# Fitting a minibinder to a Chitinophaga cytochrome c

The surface we are looking at belongs to a cytochrome c from Chitinophaga. It is formed mainly by two helical stretches, whose hydrophobic side chains make a patch bordered by charged residues and loops. Over it lies a helical minibinder of 85 residues.

The target sequence, possibly one domain of the protein: MRPCLLLVLTAIGLITYSSCHQSPPTPVKTDSTEIKLVAGFQQGEALFRRYCASCHRSPKRGGHHNEMLVGLFERMPAPSTQYFIRYIQDSRALEQAGDQYAVAVARDYNHTANHHFRDSMTVAEMRSLIVYIRVMGSR

The starting binder: MEIIIEIIIEIIVEEILSIINRKKFEKKSKKVIKEIIKDFNDDDDDDLEKLKKNSKKNQVLFLKLLLRAFFTKKINPKQLLYIIL

The predicted pose of the binder on its target:
Amino acid sequence: MRPCLLLVLTAIGLITYSSCHQSPPTPVKTDSTEIKLVAGFQQGEALFRRYCASCHRSPKRGGHHNEMLVGLFERMPAPSTQYFIRYIQDSRALEQAGDQYAVAVARDYNHTANHHFRDSMTVAEMRSLIVYIRVMGSR
Amino acid sequence: MEIIIEIIIEIIVEEILSIINRKKFEKKSKKVIKEIIKDFNDDDDDDLEKLKKNSKKNQVLFLKLLLRAFFTKKINPKQLLYIIL
């Protein structure tokens, strides 16, 4: 573990308790684009926690996503955003239609990887979920 | 209160950027931000396209997202380090 980076992370906690020497506040202009992306990321985190974390959590990695989601969108058929949406809407339907990716995943997990969120999330919510998964699964 | 948290995040972002391998992180942050803009916005918003080209804003935004996840205890320090290093 690199001690300089660990010290920076632990100092974050200490700064919240110490107010004797604060830097002067700088005016922060957060543009509407950044606000929109931050809001989408936060919504995606909530959706992941509600619908995905029960299966995709890794307790050893901090409990919110597992190795199966790292680099996911490089492995999925292109265009991967649209494919991800179809897949989580009804992965069984893709498998039964003979989609090679869905068939391979179903075989690899003995037909227990079943996703059917069409009636649980809107497409807009699924796009926010994708934002979260891309950030958290980046390597 | 939110203003104070934002200032603290800005300070931590600058500190992290000063100590990491900037070339590797710049490449990763550009890739991730480009992909989430594409996925999140179908309209090709000009402001989002400008964000794709601004390397410093990409790095700052990517770190802000990760730090929010860290402060809400959605990732641990090991996972944060794996992503930024």
């Amino acid at each position: 573990m690199r001690p300089c980076l660990l010290l920076v992370l632990t100092a974050i906690g200490l700064i919240t308790y110490s107010s004797c020497h604060q830097s002067p506040p700088t005016p922060v202009k957060t543009d509407s684009t950044e606000i929109k992306l931050v809001a989408g990321f936060q919504q995606g985190e909530a959706l992941f926690r509600r619908y995905c974390a029960s299966c995709h959590r890794s307790p050893k990695r901090g409990g919110h996503h597992n190795e199966m989601l790292v680099g996911l969108f490089e492995r999925m058929p292109a265009p991967s955003t649209q494919y991800f949406i179809r897949y989580i809407q009804d992965s069984r339907a893709l498998e039964q239609a003979g989609d090679q990716y869905a068939v391979a995943v179903a075989r690899d997990y003995n037909h227990t990887a079943n996703h059917h969120f069409r009636d649980s999330m809107t497409v807009a919510e699924m796009r926010s979920l994708i934002v979260y998964i891309r950030v958290m699964g980046s390597r | 209160m939110e203003i104070i948290i934002e200032i603290i995040i800005e300070i931590i972002v600058e500190e992290i950027l000063s100590i990491i391998n900037r070339k590797k992180f710049e490449k990763k942050s550009k890739k991730v931000i480009k992909e989430i803009i594409k996925d999140f916005n179908d309209d090709d918003d000009d402001d989002l396209e400008k964000l794709k080209k601004n390397s410093k804003k990409n790095q700052v935004l990517f770190l802000k997202l990760l730090l929010r996840a860290f402060f809400t205890k959605k990732i641990n320090p090991k996972q944060l380090l794996y992503i930024i290093l």

Every complex here is a computed model, so each binding outcome is a prediction, not a measurement. We make each mutant from the best design so far, which we call the template, and compare the two. Replacements are always in the binder.

## Gln79→Glu

We begin in the binder's fifth helix, where Gln79 rests against the target's His64. Glutamate keeps its shape and adds a negative charge.

The modelled interaction is essentially unchanged, so we keep the starting template. Glu79 now lies against the target's Gly63, which suggests that this loop can accommodate either an amide or an acid.

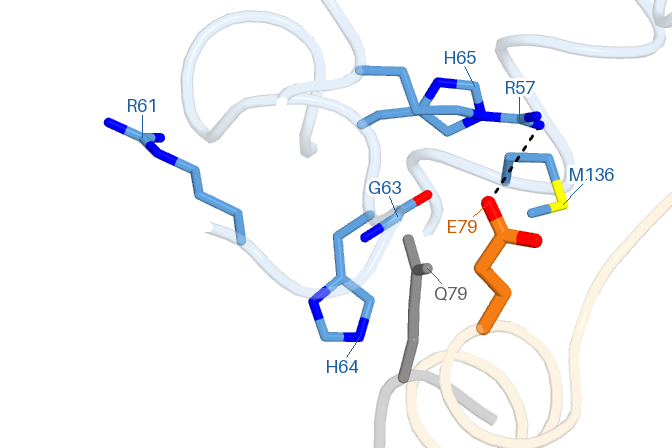
Gln79→Glu, with the old side chain gray, the new one orange, and target residues including Gly63, His64 and Met136 blue. Only one of the repeated predictions is pictured each time, with dashes for its possible hydrogen bonds; the description keeps to bonds found in a majority of the models.

## Ile36→Trp

Ile36, in the second helix, sits against the target's Val131 and Arg134. We give it the much larger rings of tryptophan.

The predicted loss is large. This mutant has no reliable placement on the target, so we cannot read its contacts. Plausibly, the space between the two helices is too tight for an indole.

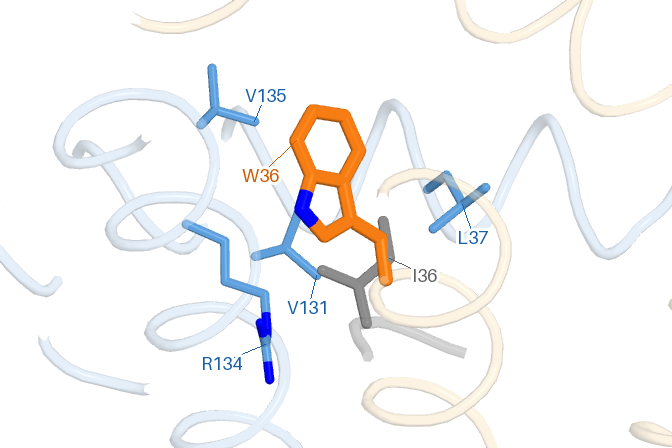
Ile36→Trp beside the target's Leu37, Val131, Arg134 and Val135.

## Lys74→Tyr

From a binder loop, Lys74 forms a salt bridge with the target's Glu45, while also lying near the target's positive Arg49. Tyrosine removes both the attraction and the repulsion.

In silico, the mutant underperforms by a wide margin, and its position on the target becomes uncertain. The salt bridge may be worth more than the repulsion costs, or a stiff ring may not fit where lysine does.

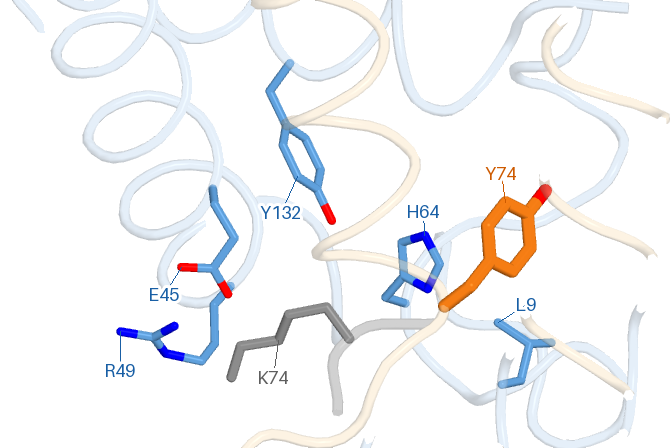
Lys74→Tyr laid onto the template's pose, near the target's Glu45, Arg49 and His64.

## Lys28→Asp

Back in the second helix, Lys28 lies along Arg139, the last residue of the target chain. Aspartate shortens the side chain and reverses its charge.

The modelled interaction gets much weaker, and no dependable complex emerges. You might expect an acid to suit an arginine, but lysine's reach or positive charge seems to matter more.

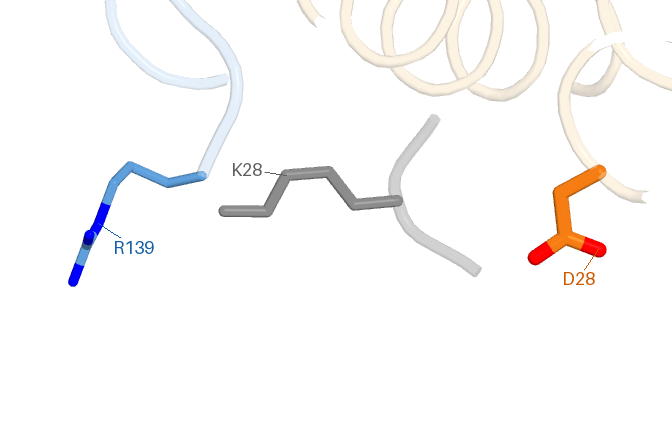
Lys28→Asp laid onto the template's pose, beside the target's Arg139.

## Lys28→Phe

At the same position, we trade the lysine touching the target's Arg139 for phenylalanine, which is bulky and neutral.

This is predicted to diminish binding sharply, again without a trustworthy pose. An added negative charge therefore cannot explain both losses. What the two replacements share is the removal of a long, flexible, positive side chain.

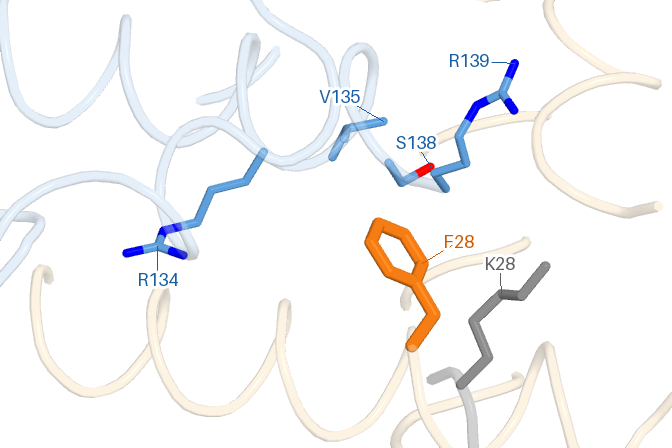
Lys28→Phe with the target's Arg134, Val135, Ser138 and Arg139.

## Ile75→Met

Ile75, in a binder loop, touches the target's Met136. Methionine is also hydrophobic, but longer and unbranched.

Here we have a predicted gain, and this mutant becomes the template. Met75 still meets Met136, while the binder shifts its position. Binder Gln79 gains a hydrogen bond to the backbone of Met136, though binder Glu10 approaches the like-charged target Glu34. Binder Val32 and Arg68 draw away from the target's Val135 and Val38, respectively. Methionine's flexibility may let the whole interface settle more favorably.

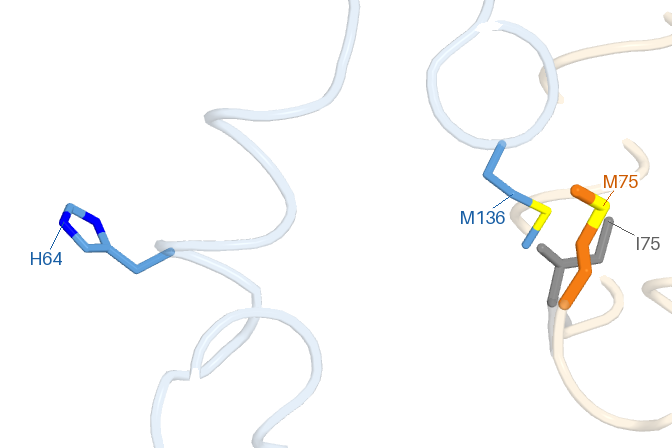
Ile75→Met beside the target's His64 and Met136.

## Leu66→Met

In the fourth helix, Leu66 now only grazes the target's Val135. It too is replaced by methionine.

The predicted effect is strongly negative, and the binder's placement becomes unreliable. So faint a contact does not explain this. Perhaps leucine helps hold the binder's own helices in position.

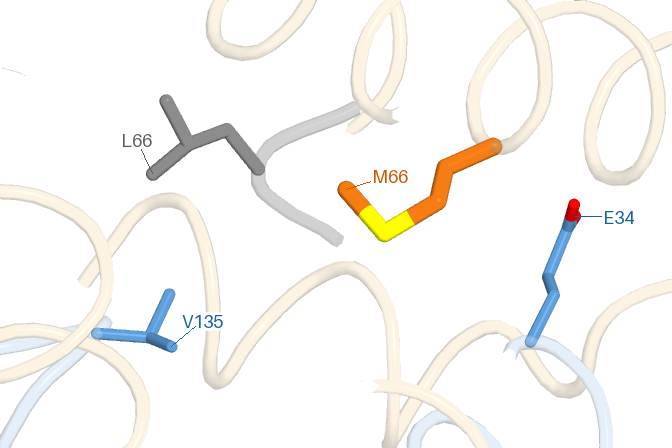
Leu66→Met laid onto the template's pose, with the target's Glu34 and Val135.

## Ile8→Ala

Ile8, in the first helix, has no consistent contact with the target. Alanine trims it to a methyl group.

Predicted binding holds level, and the template stays. Ala8 finds no steady partner either, so the interface appears not to need bulk here.

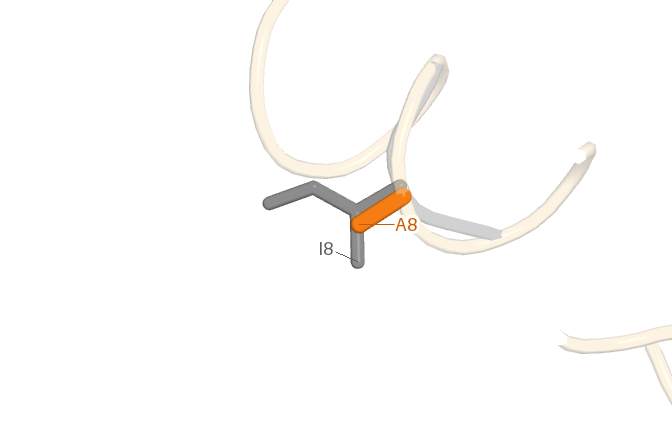
Ile8→Ala, with the earlier binder laid onto the new pose and no target residue near enough to draw.

## Ile19→Leu

Further along that helix, Ile19 also lacks a lasting target contact. Leucine moves its branch point outward.

The mutant ties with the template in silico and is set aside. Leu19 remains unengaged. Elsewhere, binder Asp39 and Phe40 lose their packing against the target's Ile130 and Val131, respectively, at no evident cost.

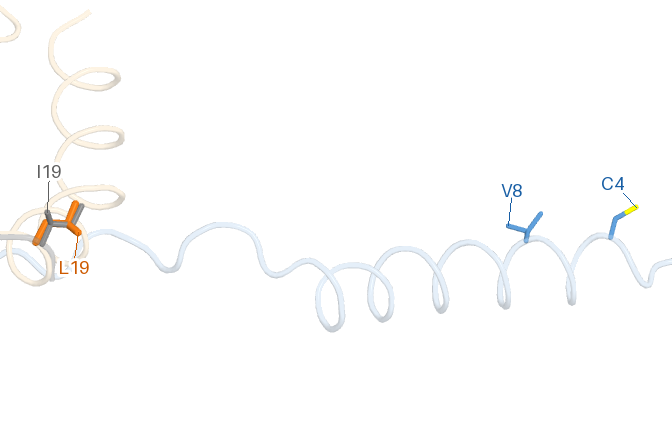
Ile19→Leu near the target's Cys4 and Val8.

## Ile12→Met

The binder's Ile12, also in the first helix, leans on the target's Ile15, in a hydrophobic stretch near the start of that chain. We substitute methionine.

There is no appreciable predicted change, and we keep the template. Met12 moves to the target's own Ile12, while binder Ile11 takes over the contact with Ile15. These hydrophobic pairings look interchangeable.

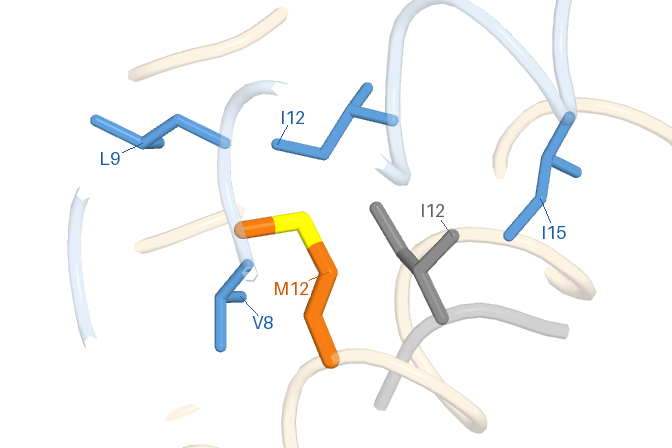
Binder Ile12→Met among the target's Val8, Leu9, Ile12 and Ile15.

## Phe40→Leu

From the second helix, Phe40 spreads across the target's Lys36, Leu37, Gly40 and Val131. Leucine offers a smaller hydrophobic group.

The mutant outperforms the template in silico, so Leu40 is carried forward with Met75. Leu40 touches just Leu37 and Val131, but other pairs form: binder Ile36 with target Val135, binder Asp39 with target Val131, and binder Ile19 with target Cys4. Binder Leu48 lets go of Leu37. Removing the ring may allow the second helix to seat more snugly.

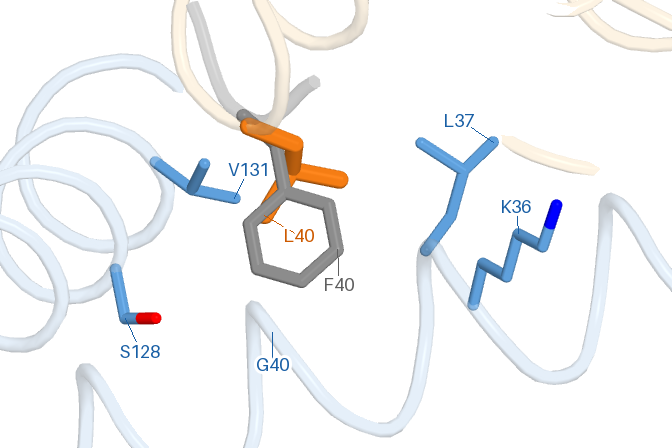
Phe40→Leu facing the target's Lys36, Leu37, Gly40 and Val131.

## Asp39→Ala

Next door, Asp39 forms a salt bridge with the target's Arg134 and a hydrogen bond with its Thr81. It also makes a backbone hydrogen bond to target Arg127 and touches target Ile130 and Val131. Alanine deletes the carboxylate.

A large predicted loss follows. Ala39 keeps the backbone bond and the Ile130 contact, but the others go. The binder shifts, losing further contacts that include the salt bridge from its Asp45 to target Lys36. The carboxylate probably anchors this helix by holding two polar partners at once.

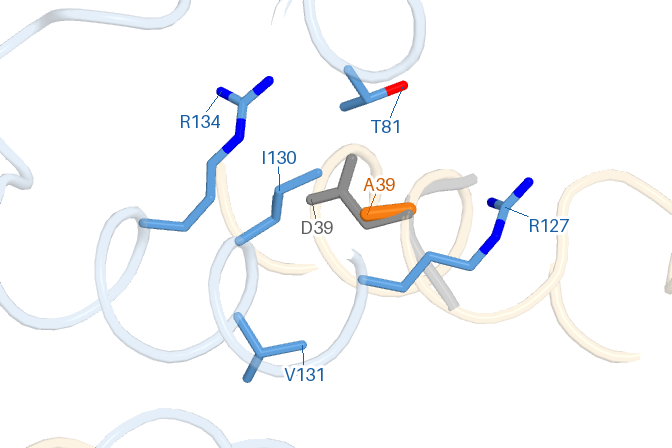
Asp39→Ala with the target's Thr81, Arg127, Ile130, Val131 and Arg134.

## Glu35→Gln

One turn away, Glu35 lies against the same target Arg134. Glutamine removes its charge and preserves its size.

The predicted effect is neutral, leaving the template in place. Gln35 keeps the contact and adds a hydrogen bond to Arg134, while binder Ile19 leaves target Cys4. An uncharged polar group apparently serves here as well as an acid.

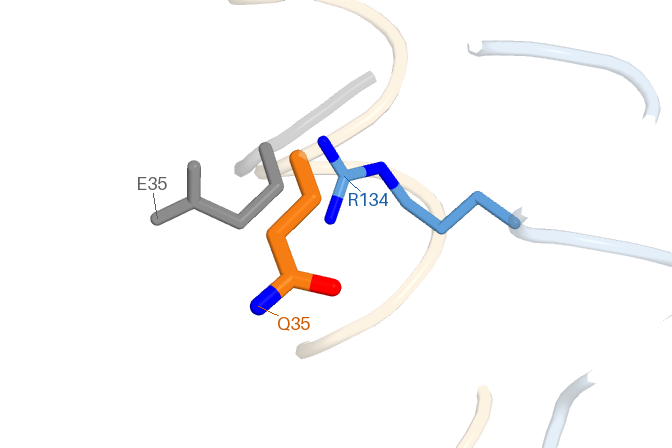
Glu35→Gln beside the target's Arg134.

## Val32→His

Val32, another turn along the second helix, just brushes the target's Arg134, Val135 and Ser138. Histidine brings a larger, polar ring.

The modelled interaction gets far weaker, with no well-defined arrangement of the two proteins. Crowding or burial of polar atoms could be responsible. A light contact need not mean there is room to spare.

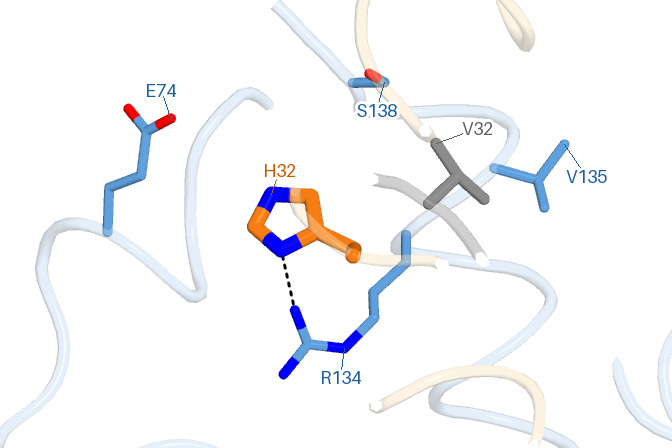
Val32→His near the target's Glu74, Arg134, Val135 and Ser138.

## Lys28→Arg

In the current template, Lys28 both rests on the target's Arg139 and hydrogen-bonds to its backbone. This time it becomes arginine.

Predicted binding is about the same, and the template keeps lysine. Arg28 preserves both interactions, although binder Ile19 and Ile83 lose touch with target Cys4 and Ser138, respectively. Together with the aspartate and phenylalanine results, this suggests a need for a long, positive hydrogen-bond donor.

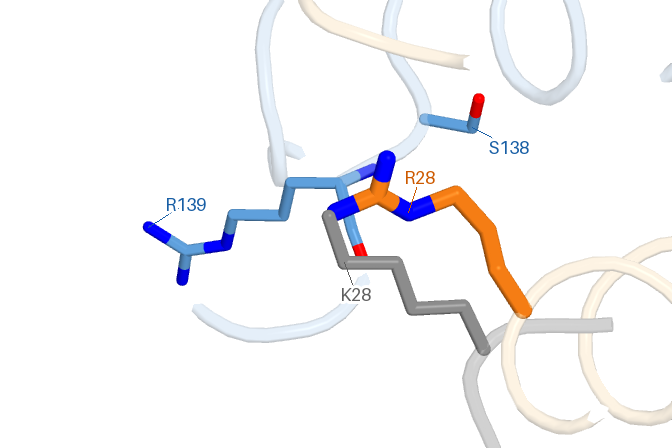
Lys28→Arg beside the target's Ser138 and Arg139.

## Lys78→Glu

Lys78, in the fifth helix, has no regular partner on the target. Glutamate reverses its charge.

We see neither a predicted gain nor a loss, and the replacement is dropped. Glu78 makes no steady contact either, and binder Ile19 again slips off target Cys4. Charge seems to matter little at this position.

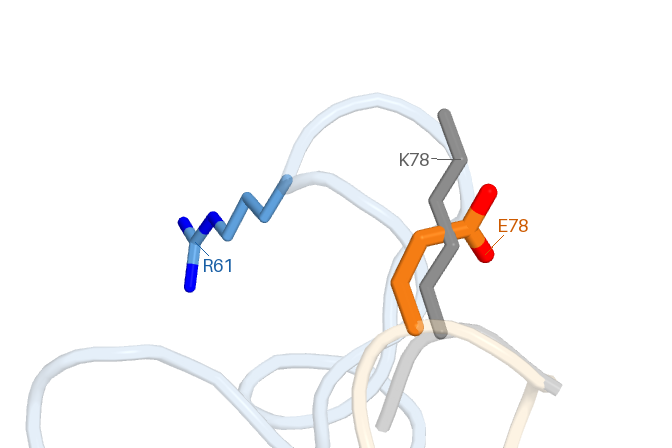
Lys78→Glu near the target's Arg61.

## Leu61→Ile

In the fourth helix, Leu61 nestles against the target's Glu34 and Leu37. Isoleucine has the same atoms but branches closer to the backbone.

This replacement is predicted to boost binding, and it joins the template. Ile61 touches the same residues, while binder Ile19 and Phe71 release the target's Cys4 and Ile12, respectively. The contacts do not account for the gain, although a subtly better fit is possible.

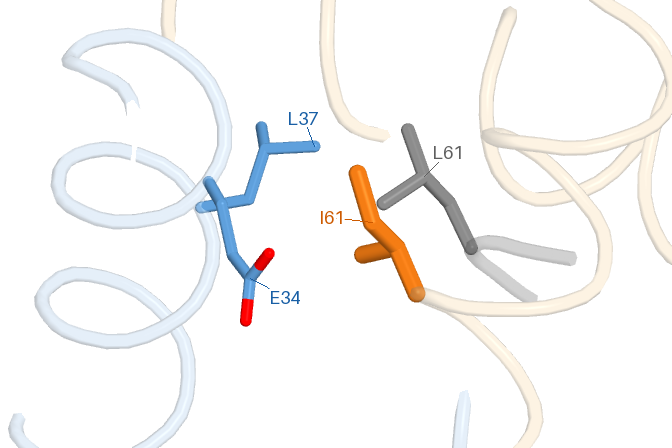
Leu61→Ile against the target's Glu34 and Leu37.

## Asn76→Tyr

Asn76, in a binder loop, skims the target's Arg61 and Gly62. Tyrosine extends a ring and a hydroxyl group from that position.

The mutant performs on a par with the template in silico and is not kept. Yet Tyr76 lies against both residues and hydrogen-bonds to the target backbone at Lys60 and Arg61. The cost of ordering a loop and displacing its water may offset those additions.

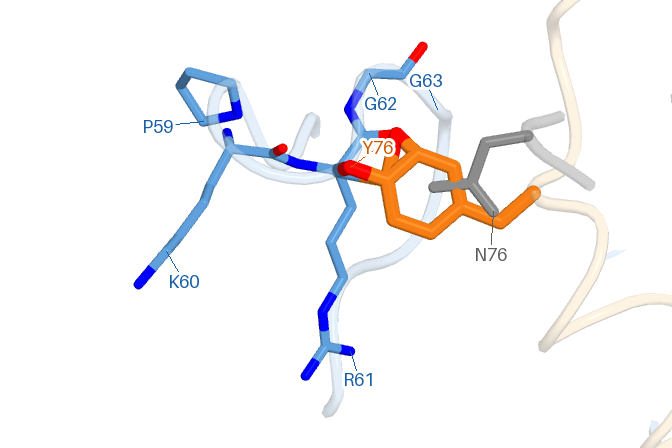
Asn76→Tyr along the target loop from Pro59 to Gly63.

## Ile75→Met, Phe40→Leu and Leu61→Ile together

The best design overall carries these three replacements. It far outperforms the starting binder in silico, and its interface is modelled with confidence.

Its sequence: MEIIIEIIIEIIVEEILSIINRKKFEKKSKKVIKEIIKDLNDDDDDDLEKLKKNSKKNQVIFLKLLLRAFFTKKMNPKQLLYIIL

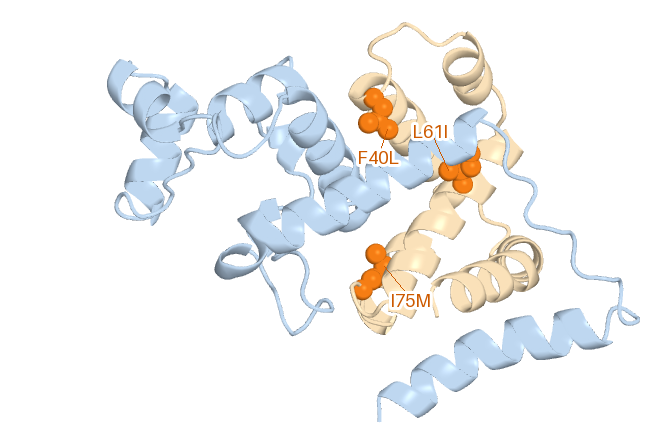
The final complex, with the target pale blue, the binder pale orange, and side chains that differ from the start as orange spheres.

## What this target wants from a binder

The predictions favor moderately sized hydrophobic side chains over the target's Leu37, Val131, Val135 and Met136. On the binder, that means keeping Ile36 and choosing leucine over phenylalanine at 40, isoleucine over leucine at 61, and methionine over isoleucine at 75. Binder Phe62 and Leu65 also cover this patch in the model, though neither is varied here.

Around that center, the models favor well-placed polar groups: an acid at binder position 39 for the target's Arg134 and Thr81, lysine or arginine at 28 for the backbone of target Arg139, and lysine over tyrosine at 74, beside target Glu45. Binder positions 8, 12, 19, 35, 76, 78 and 79 each tolerate the one alternative tried, without predicted benefit.

The predictions argue against large rings at binder positions 32 and 36, against removing the charged side chains at 28, 39 and 74, and against methionine in place of Leu66. On this surface, the predicted gains come from modest changes in hydrophobic shape, made while those charged residues stay in place.